A nanobody against a DUF3168 protein, mutation by mutation

A lone histidine stands on a helix otherwise dotted with alanines, a bulky ring in a low stretch of surface. It belongs to our target, a DUF3168 domain-containing protein from Hyphomicrobiales, and the binder facing it is a nanobody. The structures and binding changes described here, however believable, are computed rather than measured.

The target sequence, possibly one domain of the protein: MSARNVLQTAIHAVLSADATLTALIAEDGIVDRRLPTQRLPVIVYGAVDARNLTADIERTEEHKLTFEIWSDAPGRREIEQIVDRLSLLLGDVSLSLDGYVLINLQRSGVTVRRQARSGYFYAEVRFRAVTETA

The starting nanobody: QVQLVESGGGLVQAGASLRLSCAASGSTDGSFYYVEGWYRQAPGKQRELVAAILSGIPIENYADSVKGRFTISRDRAKNMVYLQMNSLKPEDTAVYYCNFLDLDDFRFEKSWGQGTQVTVSS

Folding the sequences together gives this model.
Amino acid sequence: MSARNVLQTAIHAVLSADATLTALIAEDGIVDRRLPTQRLPVIVYGAVDARNLTADIERTEEHKLTFEIWSDAPGRREIEQIVDRLSLLLGDVSLSLDGYVLINLQRSGVTVRRQARSGYFYAEVRFRAVTETA
Amino acid sequence: QVQLVESGGGLVQAGASLRLSCAASGSTDGSFYYVEGWYRQAPGKQRELVAAILSGIPIENYADSVKGRFTISRDRAKNMVYLQMNSLKPEDTAVYYCNFLDLDDFRFEKSWGQGTQVTVSS
């Protein structure tokens, strides 16, 4: 598996196994894409951009990860709790990657807004990860 | 495909202990990432995650309502997952389900068995 796929799989395992996070979102609410029938709140895996950082013998990749969060609550509390828990889980986790070493995983940005048309709250939580071939 | 059968439920008094068992059949071979979890559903409530073990990452997670009282464990030789439930309370009354989420092929969909009923009387 690619470093990107191994990283995303490890992240999904951590998020799916966290009882606090899963209590904040809908059942089966961590998904690759939001279907029209998906109950809210939901965490959607967004864009992933990967690029090589070195031309040396050892391959090092940078990954830019986006998590999209949707909430239909009347206020911001629900989506902020989800953002906070997601950030905590990925900020404190030691990930074992099959065939790779995780050098760094850091939150690089958060945007929270209300979508004018629906009134739903939407968040993007962005992370930067660096992996090396093991 | 992994097939799961829960057992060990029953009617007990508050303060008692029970040990639930989850027998897995079929293959878990070759999966590096998988989540083994116990869930429960009380009448009129959504199913909630109670405890989970991640393979490849030595993390055990518990719902706040059961921390210190419940322990999840795995016997890989017997292909069994257990939930030791101590100091049971009436609010632990529910149908308990186990589930195995194989993440190596990005299948996120869960299927559920019949579960095992736990009833705690006061």

Residues are numbered straight along each chain, with no antibody scheme. At the start, the nanobody's CDR1 and CDR2 loops cover the target helix around A13 and A17, while CDR3 reaches the histidine, target H12. Each trial mutates the incumbent, the best design so far.

The first trial is I57E in CDR2, where the isoleucine only grazes target A10, V14 and the S94 to S96 loop. Computed binding goes up, and I57E joins the incumbent. The glutamate packs against target L95 and hydrogen-bonds to the backbone of target S96, probably a better use of an exposed loop than a loose hydrophobic touch. Elsewhere, binder Q46 gains contacts around target E27 and binder L54 leaves target A17.

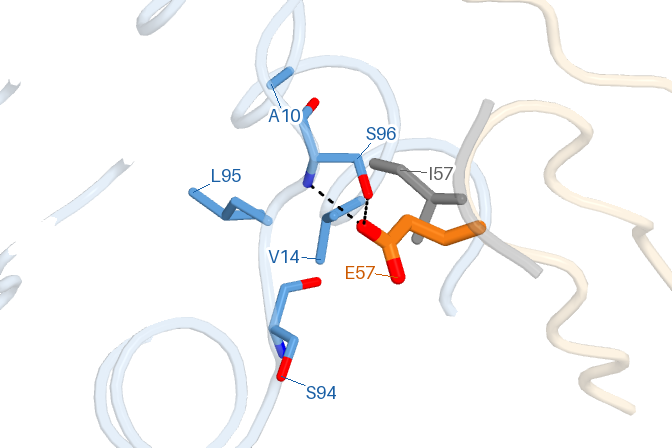
I57E near target L95 and S96, with the old side chain gray, the new one orange and target residues blue. These views use one predicted model apiece and draw its polar contacts as dashes; the text goes by what most predictions agree on, which may be fewer bonds.

Trial 2 is E57D+F108L. The glutamate holds that new backbone bond, and F108 in CDR3 rests on target H12, D32 and Y45. Computed binding drops sharply, and the variant has no reliable placement on the target. Aspartate may be too short to reach the loop, or leucine may be a poor substitute for a flat ring against histidine and tyrosine.

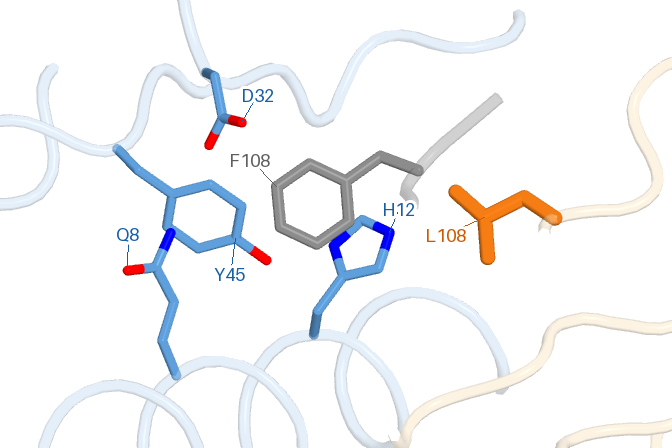
F108L beside target H12, D32 and Y45.

Trial 3 makes one mutation, F106E, at a CDR3 ring lying against target N5, Q8 and T9. The result is a steep fall in computed binding, with no dependable pose. Those neighbors are polar but uncharged, so glutamate likely gives up broad packing without finding a countercharge.

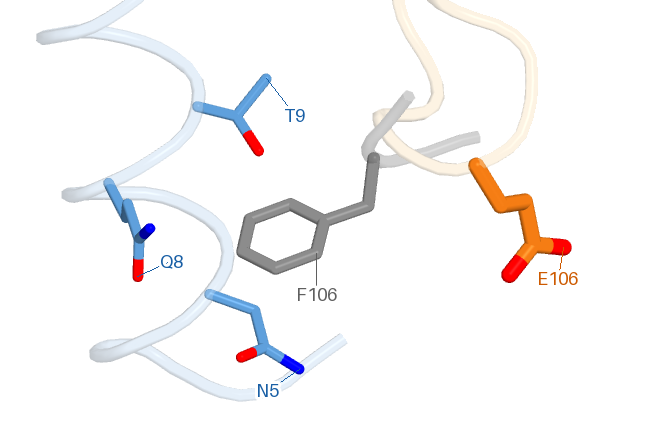
F106E beside target N5, Q8 and T9.

In trial 4, Y33K+F108H, two aromatics change. Y33 in CDR1 packs on target V6, T9 and A10 and hydrogen-bonds to the backbone at target S96 and D98, while F108 sits on target H12, D32 and Y45. Computed binding goes far down, and the complex is uncertain. Flexible lysine may fail to bridge helix and loop, and histidine is smaller and more polar than phenylalanine. Either could be responsible.

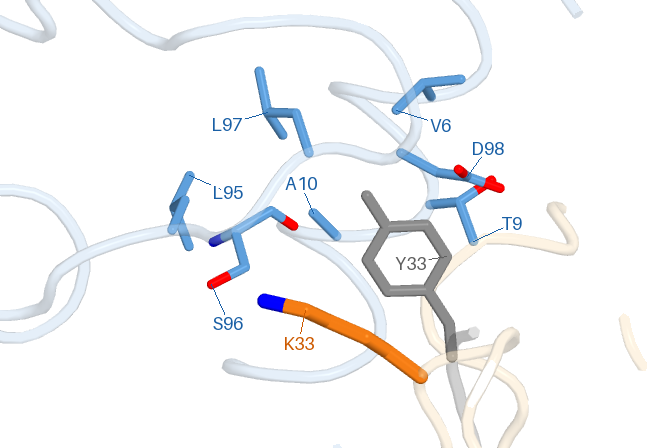
Y33K among target V6, T9, A10 and S96.

Trial 5 tries N61H+F106W. N61, by CDR2, hydrogen-bonds to target D18 and the backbone of target A19, and F106 still lies on target N5, Q8 and T9. Down goes computed binding, by a wide margin, leaving no trustworthy pose. Both replacements are larger, so crowding is plausible at either site.

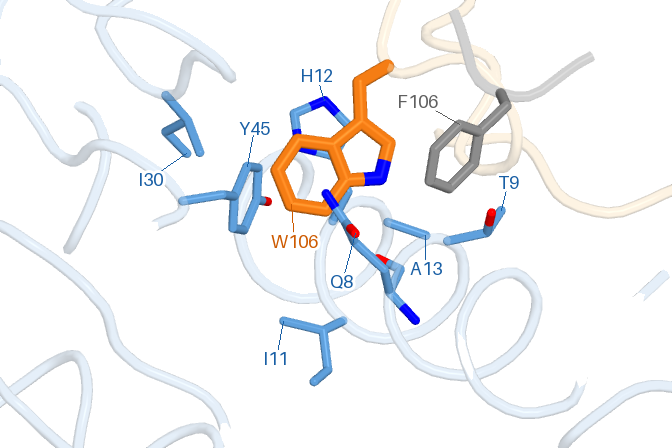
F106W near target Q8, T9, H12 and Y45.

Trial 6, Y33L+N61H, changes the tyrosine spanning the target's helix and S96 loop, along with the asparagine at target D18. Computed binding falls heavily, and no clear docking emerges. Leucine has no hydroxyl to offer the loop, although N61H could equally explain the loss.

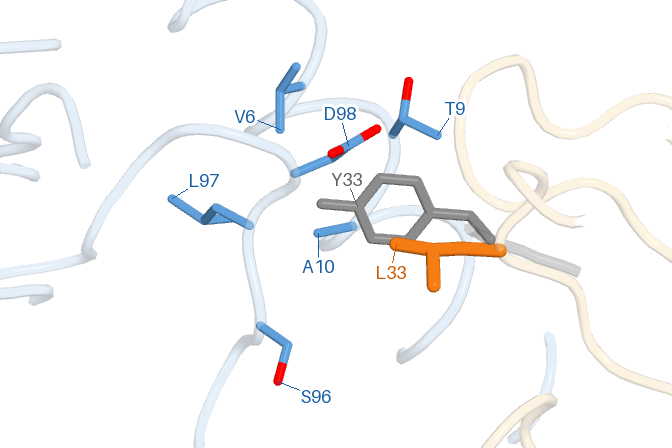
Y33L near target T9, A10, S96 and D98.

Trial 7 is I59T+N61H, pairing that same asparagine mutation with one at a CDR2 isoleucine that has no lasting target contact. Computed binding is much lower, again without a settled pose. Suspicion falls on N61H, common to three large losses, whose ring may not fit where the amide does. It is never tested alone, however.

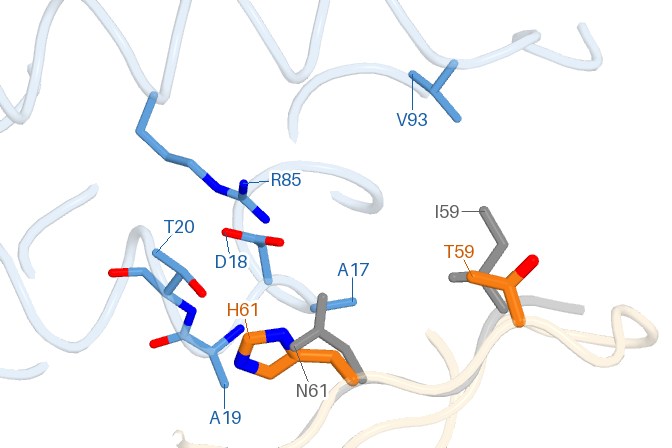
N61H and I59T with target A17, D18 and A19.

Trial 8 puts glycines into CDR3 with L103G+D105G. L103 packs on target H12 and A13, whereas D105 has no consistent partner. Computed binding rises, and both mutations are carried forward. G103 only brushes target T9, but the backbone of G105 now hydrogen-bonds to target H12. Binder N61 also trades its hydrogen bonds for one to the backbone of target A17. Added flexibility may let CDR3 settle against the helix, though neither glycine can be credited separately.

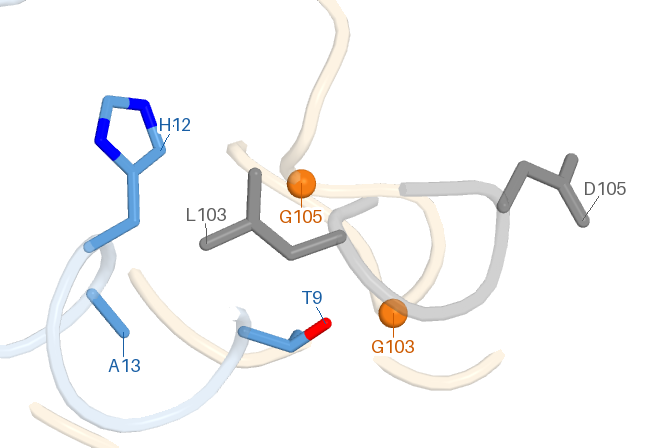
L103G and D105G beside target T9, H12 and A13.

Trial 9 is R107P+F108Y. R107 makes only glancing contact with target H12, while F108 now nestles among target H12, I30, V31, D32 and Y45. A large drop in computed binding follows, and the pose is unresolved. Proline may bend the loop awkwardly, or the pocket may have no room for a hydroxyl.

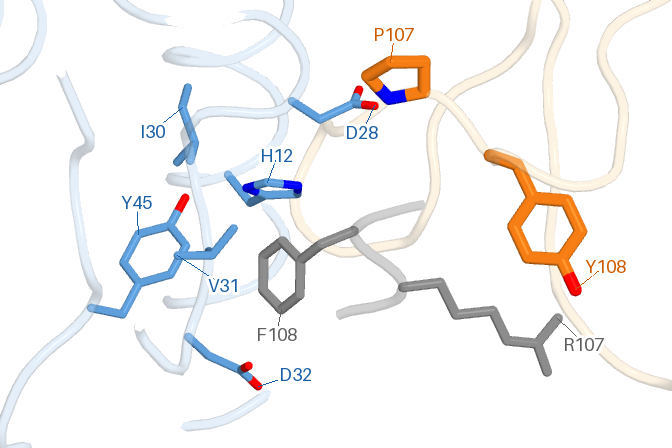
F108Y and R107P near target H12, V31, D32 and Y45.

With A52V+G105L, trial 10 enlarges two small residues. A52 in CDR2 touches target A17, and G105 makes the backbone bond to target H12. Computed binding plunges, with no credible placement. Both positions lie close to the helix, so extra bulk at either could push the binder away.

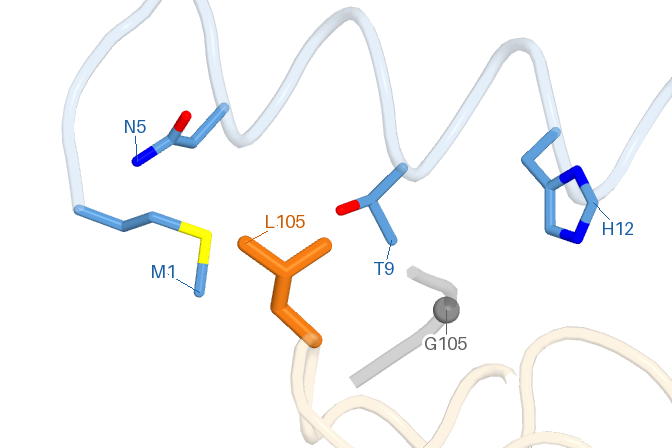
G105L near target N5, T9 and H12.

Trial 11 combines Y34R+L54A. Y34 in CDR1 has no regular contact with the target, while L54 in CDR2 covers target A13 and V14. This sends computed binding far down and leaves the pose in doubt. Alanine probably uncovers a hydrophobic patch, though arginine might also disturb CDR1.

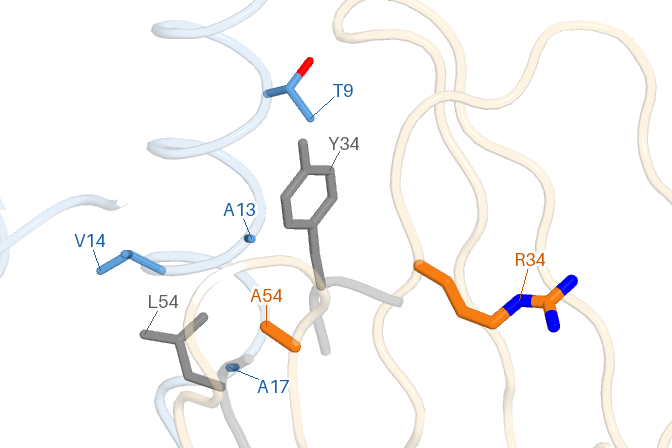
L54A and Y34R with target A13, V14 and A17.

Trial 12 is D29S+G103V. D29 in CDR1 stays off the target, and G103 skims target T9. Up goes computed binding, and the pair enters the incumbent. S29 also stays off the target, but V103 packs on target T9, H12 and A13. Binder G105 gains a backbone bond to target T9 and binder E57 another bond to target S96, while binder Q46 loses its contacts around target E27. Valine plausibly restores packing with less bulk than the original leucine, although a contribution from D29S cannot be excluded.

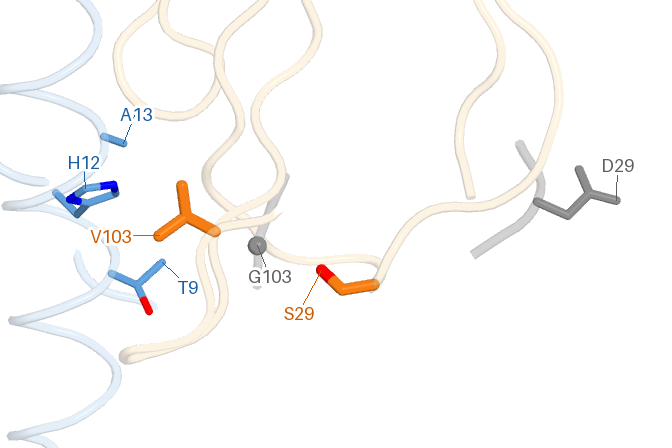
G103V and D29S with target T9, H12 and A13.

Trial 13 makes F106I+K110E in CDR3. F106 now packs on target Q8, D32 and Y45, and K110 forms a salt bridge with target D28. Computed binding goes down steeply, and no firm pose is found. The charge reversal probably turns attraction into repulsion, and isoleucine may fit poorly where the ring lay.

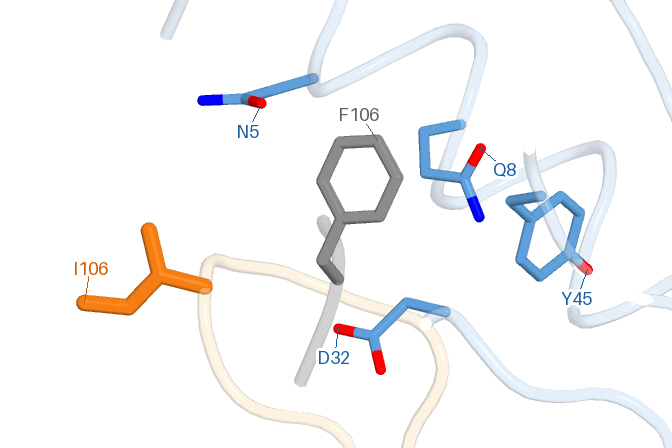
F106I near target Q8, D32 and Y45.

Trial 14 is V35I+D104S. V35 in CDR1 rests on target A13 and A17, and D104 in CDR3 lightly touches target M1 and T9. Computed binding declines, so the incumbent stays. I35 extends its packing to target S16, and binder F32, Q46 and R47 gain contacts. But S104 has no steady partner and binder G105 loses its bond to target T9, which may outweigh those gains.

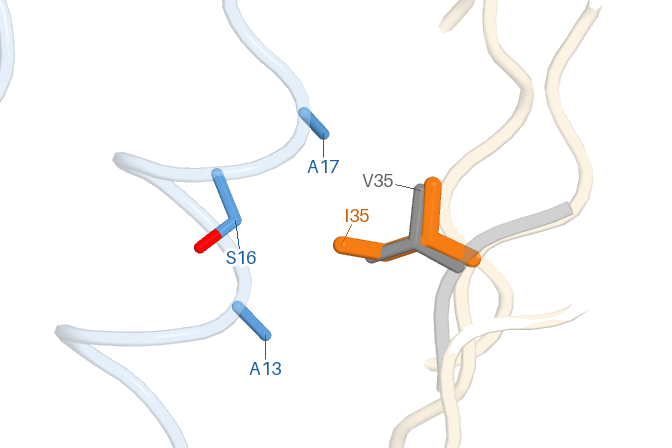
V35I beside target A13, S16 and A17.

Trial 15 takes D104S alone, replacing the aspartate at the fringe of target M1 and T9. Computed binding goes down a long way. Serine just grazes target T9 and binder F106 picks up target N5, but the G105 bond is lost again. The aspartate's own light contacts do not explain such a fall, so it may be shaping the loop. V35I apparently softened the loss in trial 14, though its effect alone is unknown.

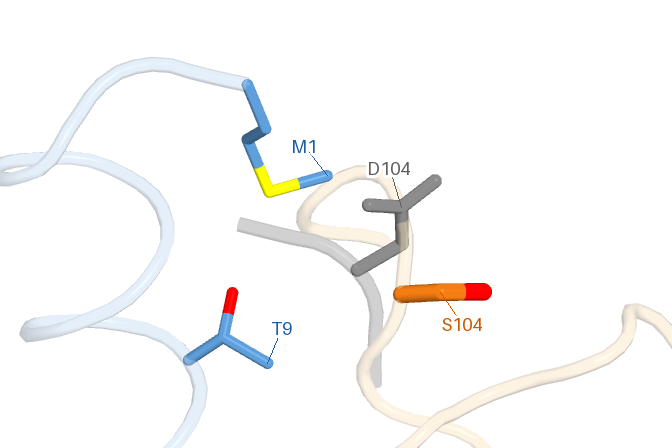
D104S near target M1 and T9.

The best design is the one from trial 12, which differs from the start by D29S+I57E+L103V+D105G. Its computed binding is far higher than the start's, and its interface is predicted with confidence.

Its sequence: QVQLVESGGGLVQAGASLRLSCAASGSTSGSFYYVEGWYRQAPGKQRELVAAILSGEPIENYADSVKGRFTISRDRAKNMVYLQMNSLKPEDTAVYYCNFLDVDGFRFEKSWGQGTQVTVSS

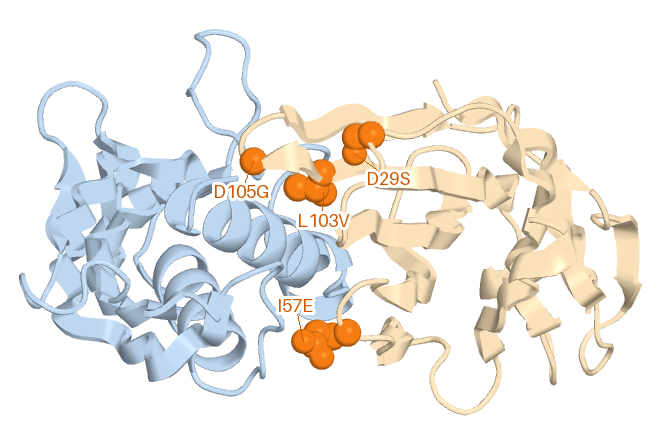
The final complex, with the target pale blue, the binder pale orange and side chains that differ from the start as orange spheres.

The predictions favor a close hydrophobic fit over the target helix from T9 to A17, supplied by binder V35, L49, A52, L54 and V103. They favor phenylalanines at binder 106 and 108, against the target's Q8, H12 and Y45, and a tyrosine at binder 33 linking helix and loop. At the edges, binder E57 hydrogen-bonds to target S96, binder N61 packs by target D18, and binder R47 and K110 supply positive charges for target E27 and D28. In CDR3, the preference is for aspartate at 104 and glycine at 105, whose backbone reaches target T9.

The clearest things to avoid are F106E and D104S, each predicted to be very costly alone. Other aromatic swaps, histidine at binder 61, bulk at 52 or 105, trimming L54 and reversing K110 all appear in designs with much lower computed binding, but only in pairs, so those warnings are less certain.